Side-chain substitutions in a minibinder against a Burkholderiaceae bacteriophage protein

The binder covered a surface of the target, a bacteriophage protein from Burkholderiaceae, comprising charged helices, aromatic residues on neighbouring strands and a glycine-containing loop. Every structure and binding outcome here was computed, not measured.

Target sequence: MYTVEDLERARADLASAERRLDDYDGNNPNKHRTQVAEAREHLYMVERALKRARLIPLTPHDELELALDEKYPGAGNKTTVEHEGKRYIKTFRPGATSLSGGVRFWIESWTEAS

Starting sequence of the 72-residue binder: QSLEEIFSRYTTNDLYFALKDAQRKGDKEAQNVIFDEILRRYKENGPDNREIVKTALADPEGRERLREFEAQ

The predicted pose of the binder on its target:
Amino acid sequence: MYTVEDLERARADLASAERRLDDYDGNNPNKHRTQVAEAREHLYMVERALKRARLIPLTPHDELELALDEKYPGAGNKTTVEHEGKRYIKTFRPGATSLSGGVRFWIESWTEAS
Amino acid sequence: QSLEEIFSRYTTNDLYFALKDAQRKGDKEAQNVIFDEILRRYKENGPDNREIVKTALADPEGRERLREFEAQ
């Protein structure tokens, strides 16, 4: 179980990793890029877990996304569903890429379809 | 309620995060159930969704399980 302290630590770790990347002036930045990508993934995981557990404040949009994820857990990219009279589209976007160019982790969301 | 039923309600990202947690804890039963669900979703989805699900199989064991699955 993650805590709010874990979230603050994850935020601080990401900020530190980003600062190290920004300050690096050597020939091999790949270690620092990987550290930033890992920190982004960890922050996303912690924040997502805390929202699911309702241990941090949720916006109305957060509540909607949690409900849709529970109802349609297997929904893939661009899946369209109807929920409470509105249409929603599941989207995935890269949260970070690996050094090989692949996606390290995906950020998932639901958006209202026009 | 079985592990299969529990993880069937997880999103693919949540399966990936649960897999990492099960690996850290050494919980082999949970790991196997989570891998099976991820592979089931891989089989059942079109190309775009397969790329997303494949990310959840990025560790060496996940890659081996995917390779074995595709060889069938």

Binder helix 2 lay against the target's Glu41, Tyr44, Met45, Arg48 and Arg52, and helix 4 against its Gly76, Asn77, Phe92 and Trp106. Each variant was compared with the parent sequence, the best design up to that point.

The R9Y/F17Y variant was dropped, with far worse predicted binding. Binder position 9, in helix 1, only grazed the target with either side chain. In helix 2, Tyr17 lay against target Tyr44 and Met45 as phenylalanine had, while binder Asp14 lost its packing with target Arg48. These small changes did not explain so large a loss.

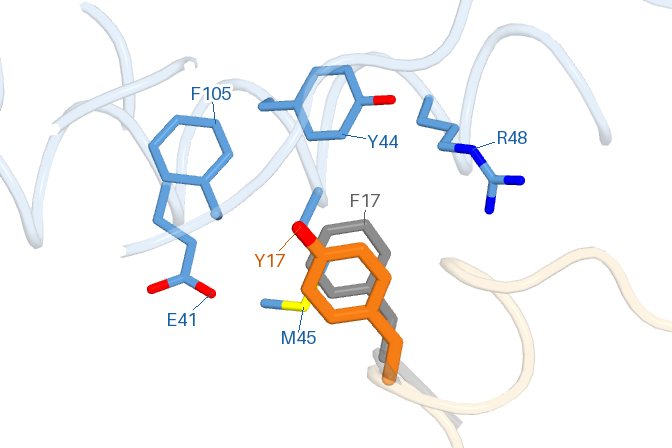
F17Y near target Tyr44 and Met45, with the old side chain gray, the new one orange and target residues blue. Throughout, dashed lines are the polar contacts of just the one model drawn; a bond that most other predictions lack is treated as absent in the text.

If T11M and N13S were made, binding would probably be badly compromised. The binder's loop residue Thr11 had hydrogen-bonded to target Arg48 and Glu108, and its Asn13, in helix 2, to Glu108 and the Trp106 backbone. No reliable complex emerged, perhaps because methionine lacks a hydroxyl and serine has less reach.

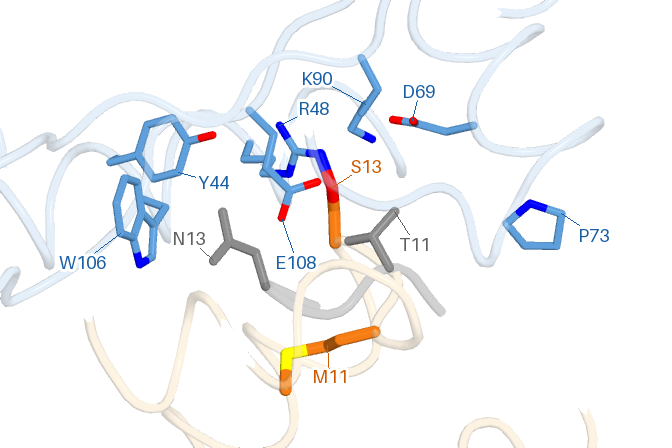
N13S and T11M near target Arg48, Trp106 and Glu108.

There was reason to expect that N13T with Y16H would strengthen binding. Binder Thr13 kept asparagine's hydrogen-bond partners, added a backbone bond to target Glu108 and packed against Tyr44, plausibly because threonine offers both a hydroxyl and a methyl. Along helix 2, His16 traded tyrosine's bond to target Glu41 for ring packing against Phe105. Both substitutions entered the parent sequence, their contributions unseparated.

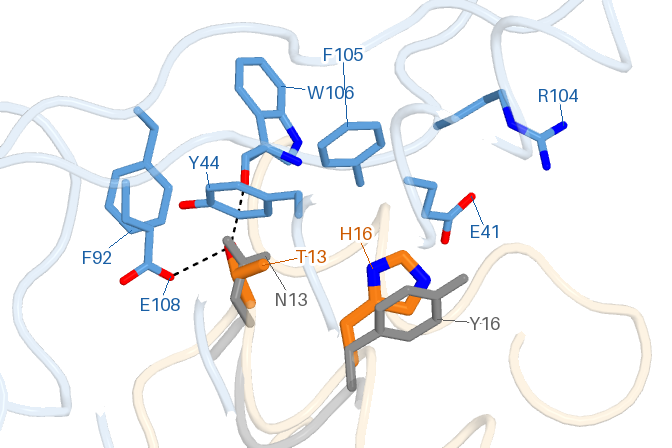
N13T and Y16H near target Tyr44, Phe105, Trp106 and Glu108.

For T11H/T12S/R41Q/N45H, the model expected binding to fall steeply, and it gave no dependable pose. Binder Thr11 and Thr12 had both hydrogen-bonded to target Glu108. In helix 3, Arg41 had bonded to the target's Pro73 backbone, while Asn45 only brushed Gly76. Changes in either region could have been responsible.

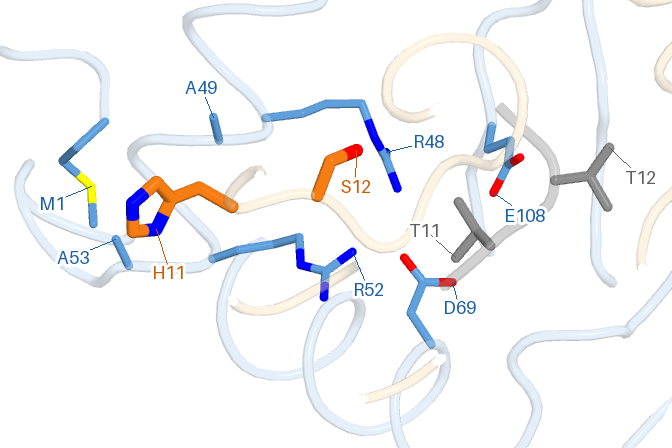
T11H and T12S, laid onto the parent's pose, near target Arg48, Asp69 and Glu108.

The T13S/F17Y/K20A/E51D variant was set aside, its predicted binding much weaker. Binder Ser13 kept target Glu108 but lost Tyr44 and Trp106, suggesting a role for threonine's methyl. Tyr17 lost target Phe105, and Ala20 gave up lysine's salt bridge to Glu41. Position 51, in helix 4, remained peripheral.

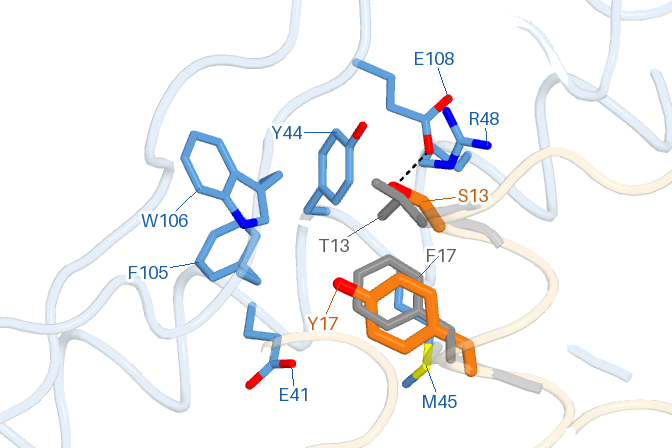
T13S and F17Y near target Tyr44, Phe105, Trp106 and Glu108.

Had R9Y and R41A been made, binding would probably have suffered severely, and no trustworthy complex was found. Binder Arg9 had merely skimmed target Asp69 and Pro73, whereas Arg41 had made a bond to the Pro73 backbone that alanine cannot supply. Both R9Y variants had fared badly, but neither isolated it.

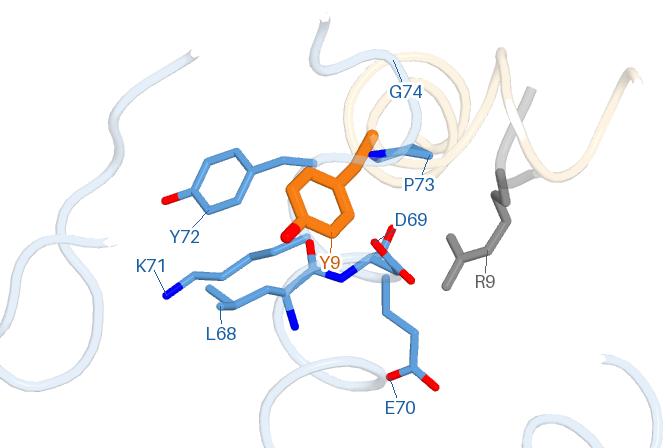
R9Y, laid onto the parent's pose, near target Asp69 and Pro73.

R9K, D48N, N49M and R63K together were expected to make binding stronger. In binder helix 4, Asp48 had made no lasting contact, but Asn48 packed against target Gly76 and Asn77 and hydrogen-bonded to the Asn77 backbone. Met49 exchanged asparagine's contacts with Asn77 for hydrophobic packing against target Phe92. A neutral amide beside a flexible nonpolar chain plausibly suited this loop edge. Binder Lys9 stayed marginal and Lys63, in helix 5, stayed clear, while Thr11 lost its hydrogen bonds. All four substitutions were carried forward.

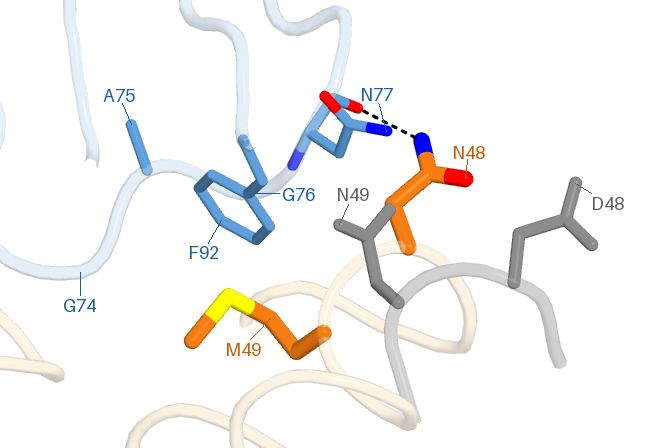
N49M and D48N near target Gly76, Asn77 and Phe92.

With Y10D/T13Y/F17M/N45T, the model expected a sharp fall in binding and could not place the binder reliably. Its Tyr10 had packed against target Arg52, Phe17 against Tyr44, Met45 and Phe105, and Asn45 had bonded to the Gly74 backbone. Tyrosine may also have been too bulky to replace binder Thr13 beside target Trp106 and Glu108.

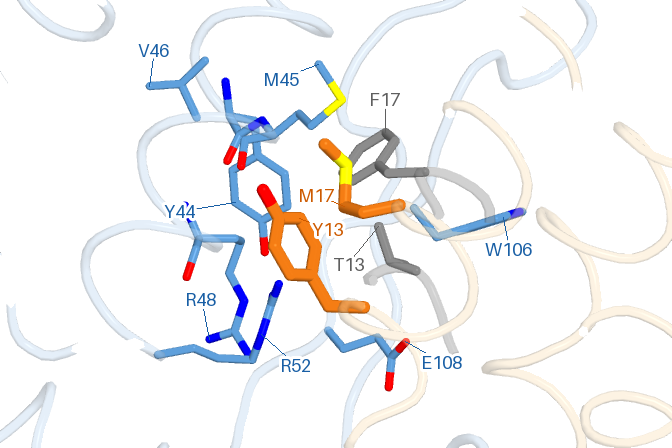
F17M and T13Y, laid onto the parent's pose, near target Tyr44, Met45, Trp106 and Glu108.

The S8P/Y10L/R41M/N45R variant was discarded, being predicted to bind far worse. Binder Pro8, a poor fit for a helix, loosened contact with target Pro73. Leu10 lost target Arg52 and Met41 lost Gly74, although Arg45 retained the Gly74 backbone bond. Helix 2 also lost contacts with target Phe105 and Trp106.

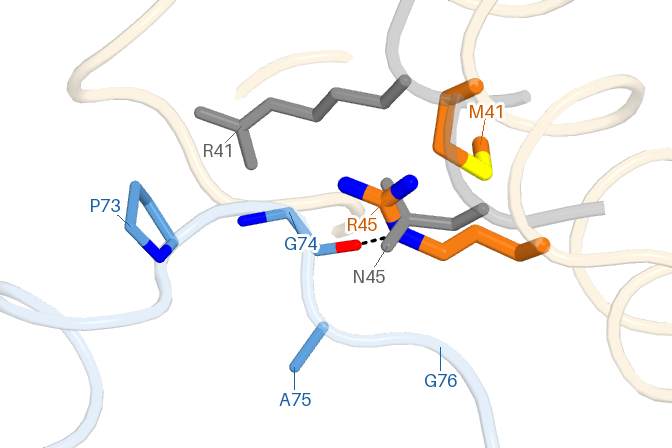
N45R and R41M near target Pro73 and Gly74.

If N45D and M49P were introduced, binding would likely be greatly impaired. Binder Asp45 lost the bond to the target Gly74 backbone, perhaps because a carboxylate cannot donate one. Pro49 lost methionine's packing against target Gly76 and Phe92.

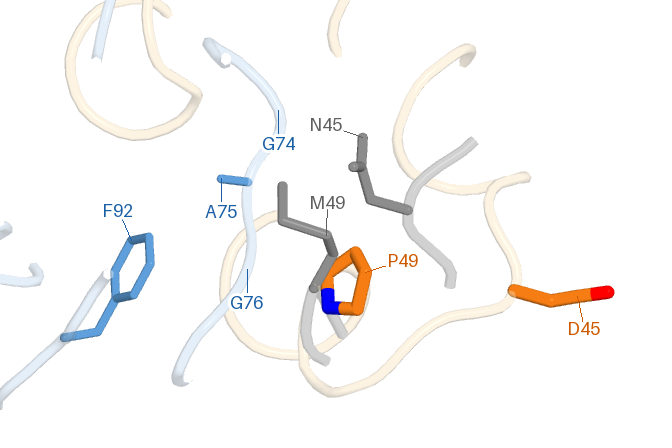
M49P and N45D near target Gly74, Gly76 and Phe92.

There were grounds to expect much weaker binding from D14Q with M49S. Binder Asp14 had formed salt bridges with target Arg48 and Arg52. The pose shifted, leaving neutral Gln14 against target Leu14 and Leu43, and Ser49 without a steady partner. Losing the charge, the hydrophobic packing or both may have displaced the binder.

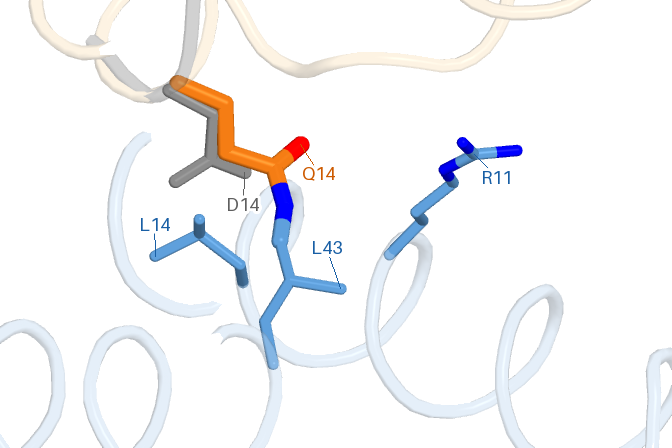
D14Q, with the old binder laid onto the new pose, near target Leu14 and Leu43.

For T11Y/E51Y, the model expected binding to decline. Binder Tyr11 added packing with target Arg48 and a hydrogen bond to Asp69, but Tyr51 lost glutamate's packing and backbone bond with Trp106. Binder Tyr10 and Asp14 also stopped packing against target Arg52, suggesting that the added bulk disturbed the fit.

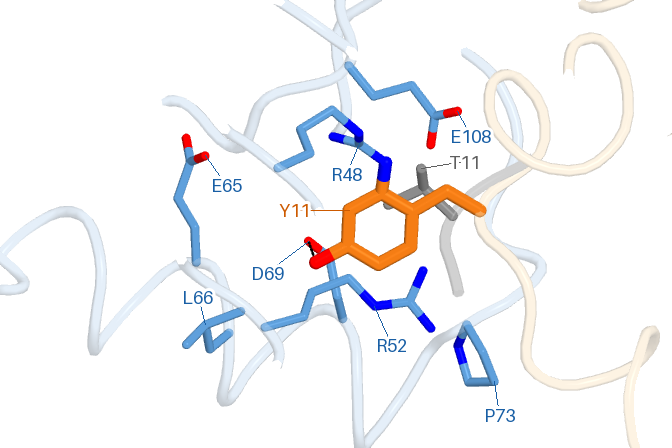
T11Y near target Arg48, Asp69 and Glu108.

The K9L/F17M/E51P/I52T variant was dropped, with far poorer modelled binding. Binder Met17 kept only target Met45 among phenylalanine's partners, consistent with a flat ring filling this patch better. In helix 4, Thr52 lost isoleucine's contact with target Glu108, while Pro51 retained Trp106. Binder Leu9 remained peripheral.

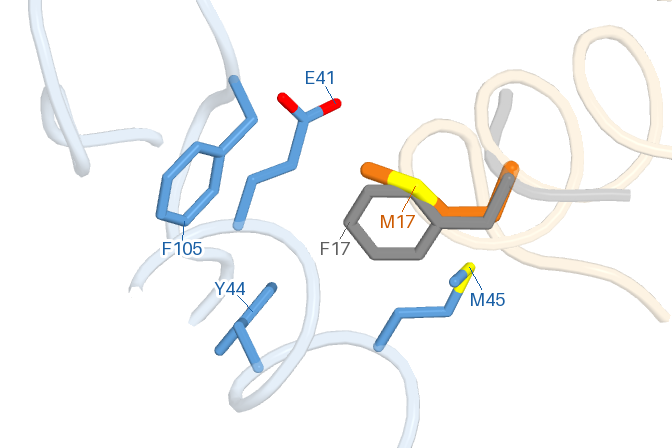
F17M near target Glu41, Tyr44, Met45 and Phe105.

If K20A and M49F were made, binding would probably be about unchanged, and the parent sequence was retained. Binder Phe49 covered target Gly76 and Phe92 as methionine had, although Asn48 lost contacts with Asn77. Ala20 gave up the salt bridge to target Glu41, which therefore seemed dispensable, unless phenylalanine offset its loss.

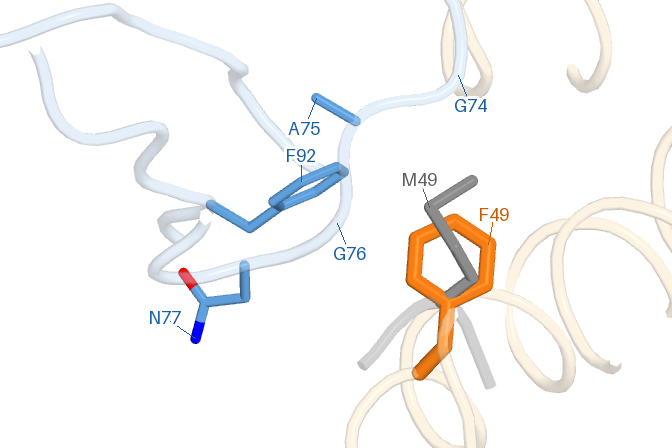
M49F near target Gly76 and Phe92.

There was reason to expect that S8E/Y10F/T12L/I52V would weaken binding. Binder Glu8 only skimmed target Pro73, and Phe10, lacking tyrosine's hydroxyl, left Arg52. Leu12 lost the backbone bond to target Glu108, and the shorter Val52 kept Phe92 and Trp106 but no longer reached Glu108. The cost may have been cumulative.

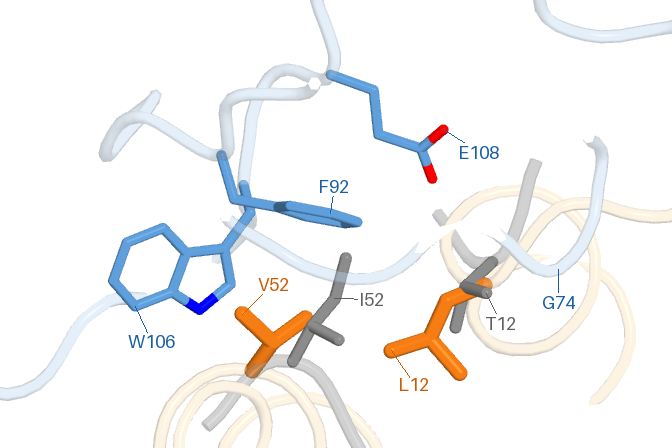
I52V and T12L near target Phe92, Trp106 and Glu108.

For H16V/N45Y, the model expected binding to fall. Binder Tyr45 preserved the bond to the target Gly74 backbone and added packing there, but Val16 lost histidine's contact with Phe105. Binder Thr12 and Thr13 lost bonds to target Glu108 and Trp106 respectively, hinting that the ring at 16 helped seat helix 2.

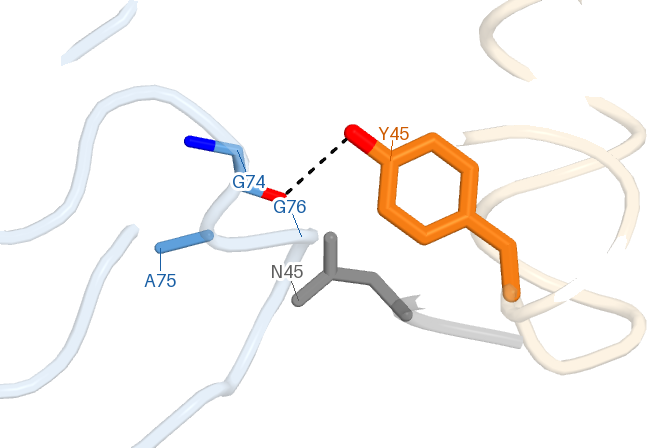
N45Y near target Gly74, Ala75 and Gly76.

The N48S/E51G variant brought no clear predicted gain or loss and was not adopted. Binder Ser48 lost asparagine's side-chain bond to target Asn77 but kept the packing and main-chain bond. Gly51 lost packing against target Trp106 but kept its backbone bond. The main chain seemed to do much of the work here.

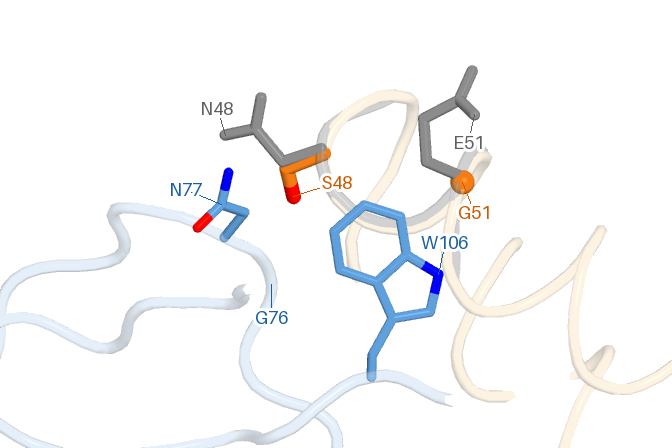
N48S and E51G near target Gly76, Asn77 and Trp106.

The best design overall carried R9K, N13T, Y16H, D48N, N49M and R63K. It was predicted to bind far better than the starting design, with a confidently modelled interface.

Final sequence: QSLEEIFSKYTTTDLHFALKDAQRKGDKEAQNVIFDEILRRYKENGPNMREIVKTALADPEGKERLREFEAQ

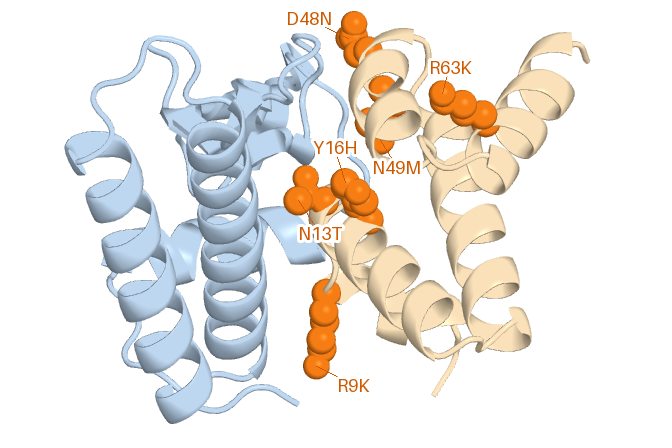
The final complex, with the target pale blue, the binder pale orange and side chains that differ from the start as orange spheres.

The predictions favored a binder whose helix 2 offered Thr13 to target Trp106 and Glu108, acidic Asp14 to Arg48 and Arg52, His16 to Phe105, and Phe17 to the patch around Tyr44 and Met45. Just before these, the favored design kept Tyr10 against target Arg52 and compact threonines at 11 and 12 beside Glu108. Along the target's Gly74 to Asn77 loop, the models preferred a hydrogen-bond donor at binder position 45, a small neutral polar residue at 48, and methionine or phenylalanine at 49 reaching target Phe92. Binder Ile52 and Thr55 covered target Trp106, while the side chains at binder positions 20 and 51 appeared less essential.

Predicted binding was worse in variants that enlarged binder position 11, replaced Thr13, Phe17 or Arg41, neutralized Asp14, or put serine or proline at 49. Because substitutions always came in groups, these preferences remained inferences about individual positions.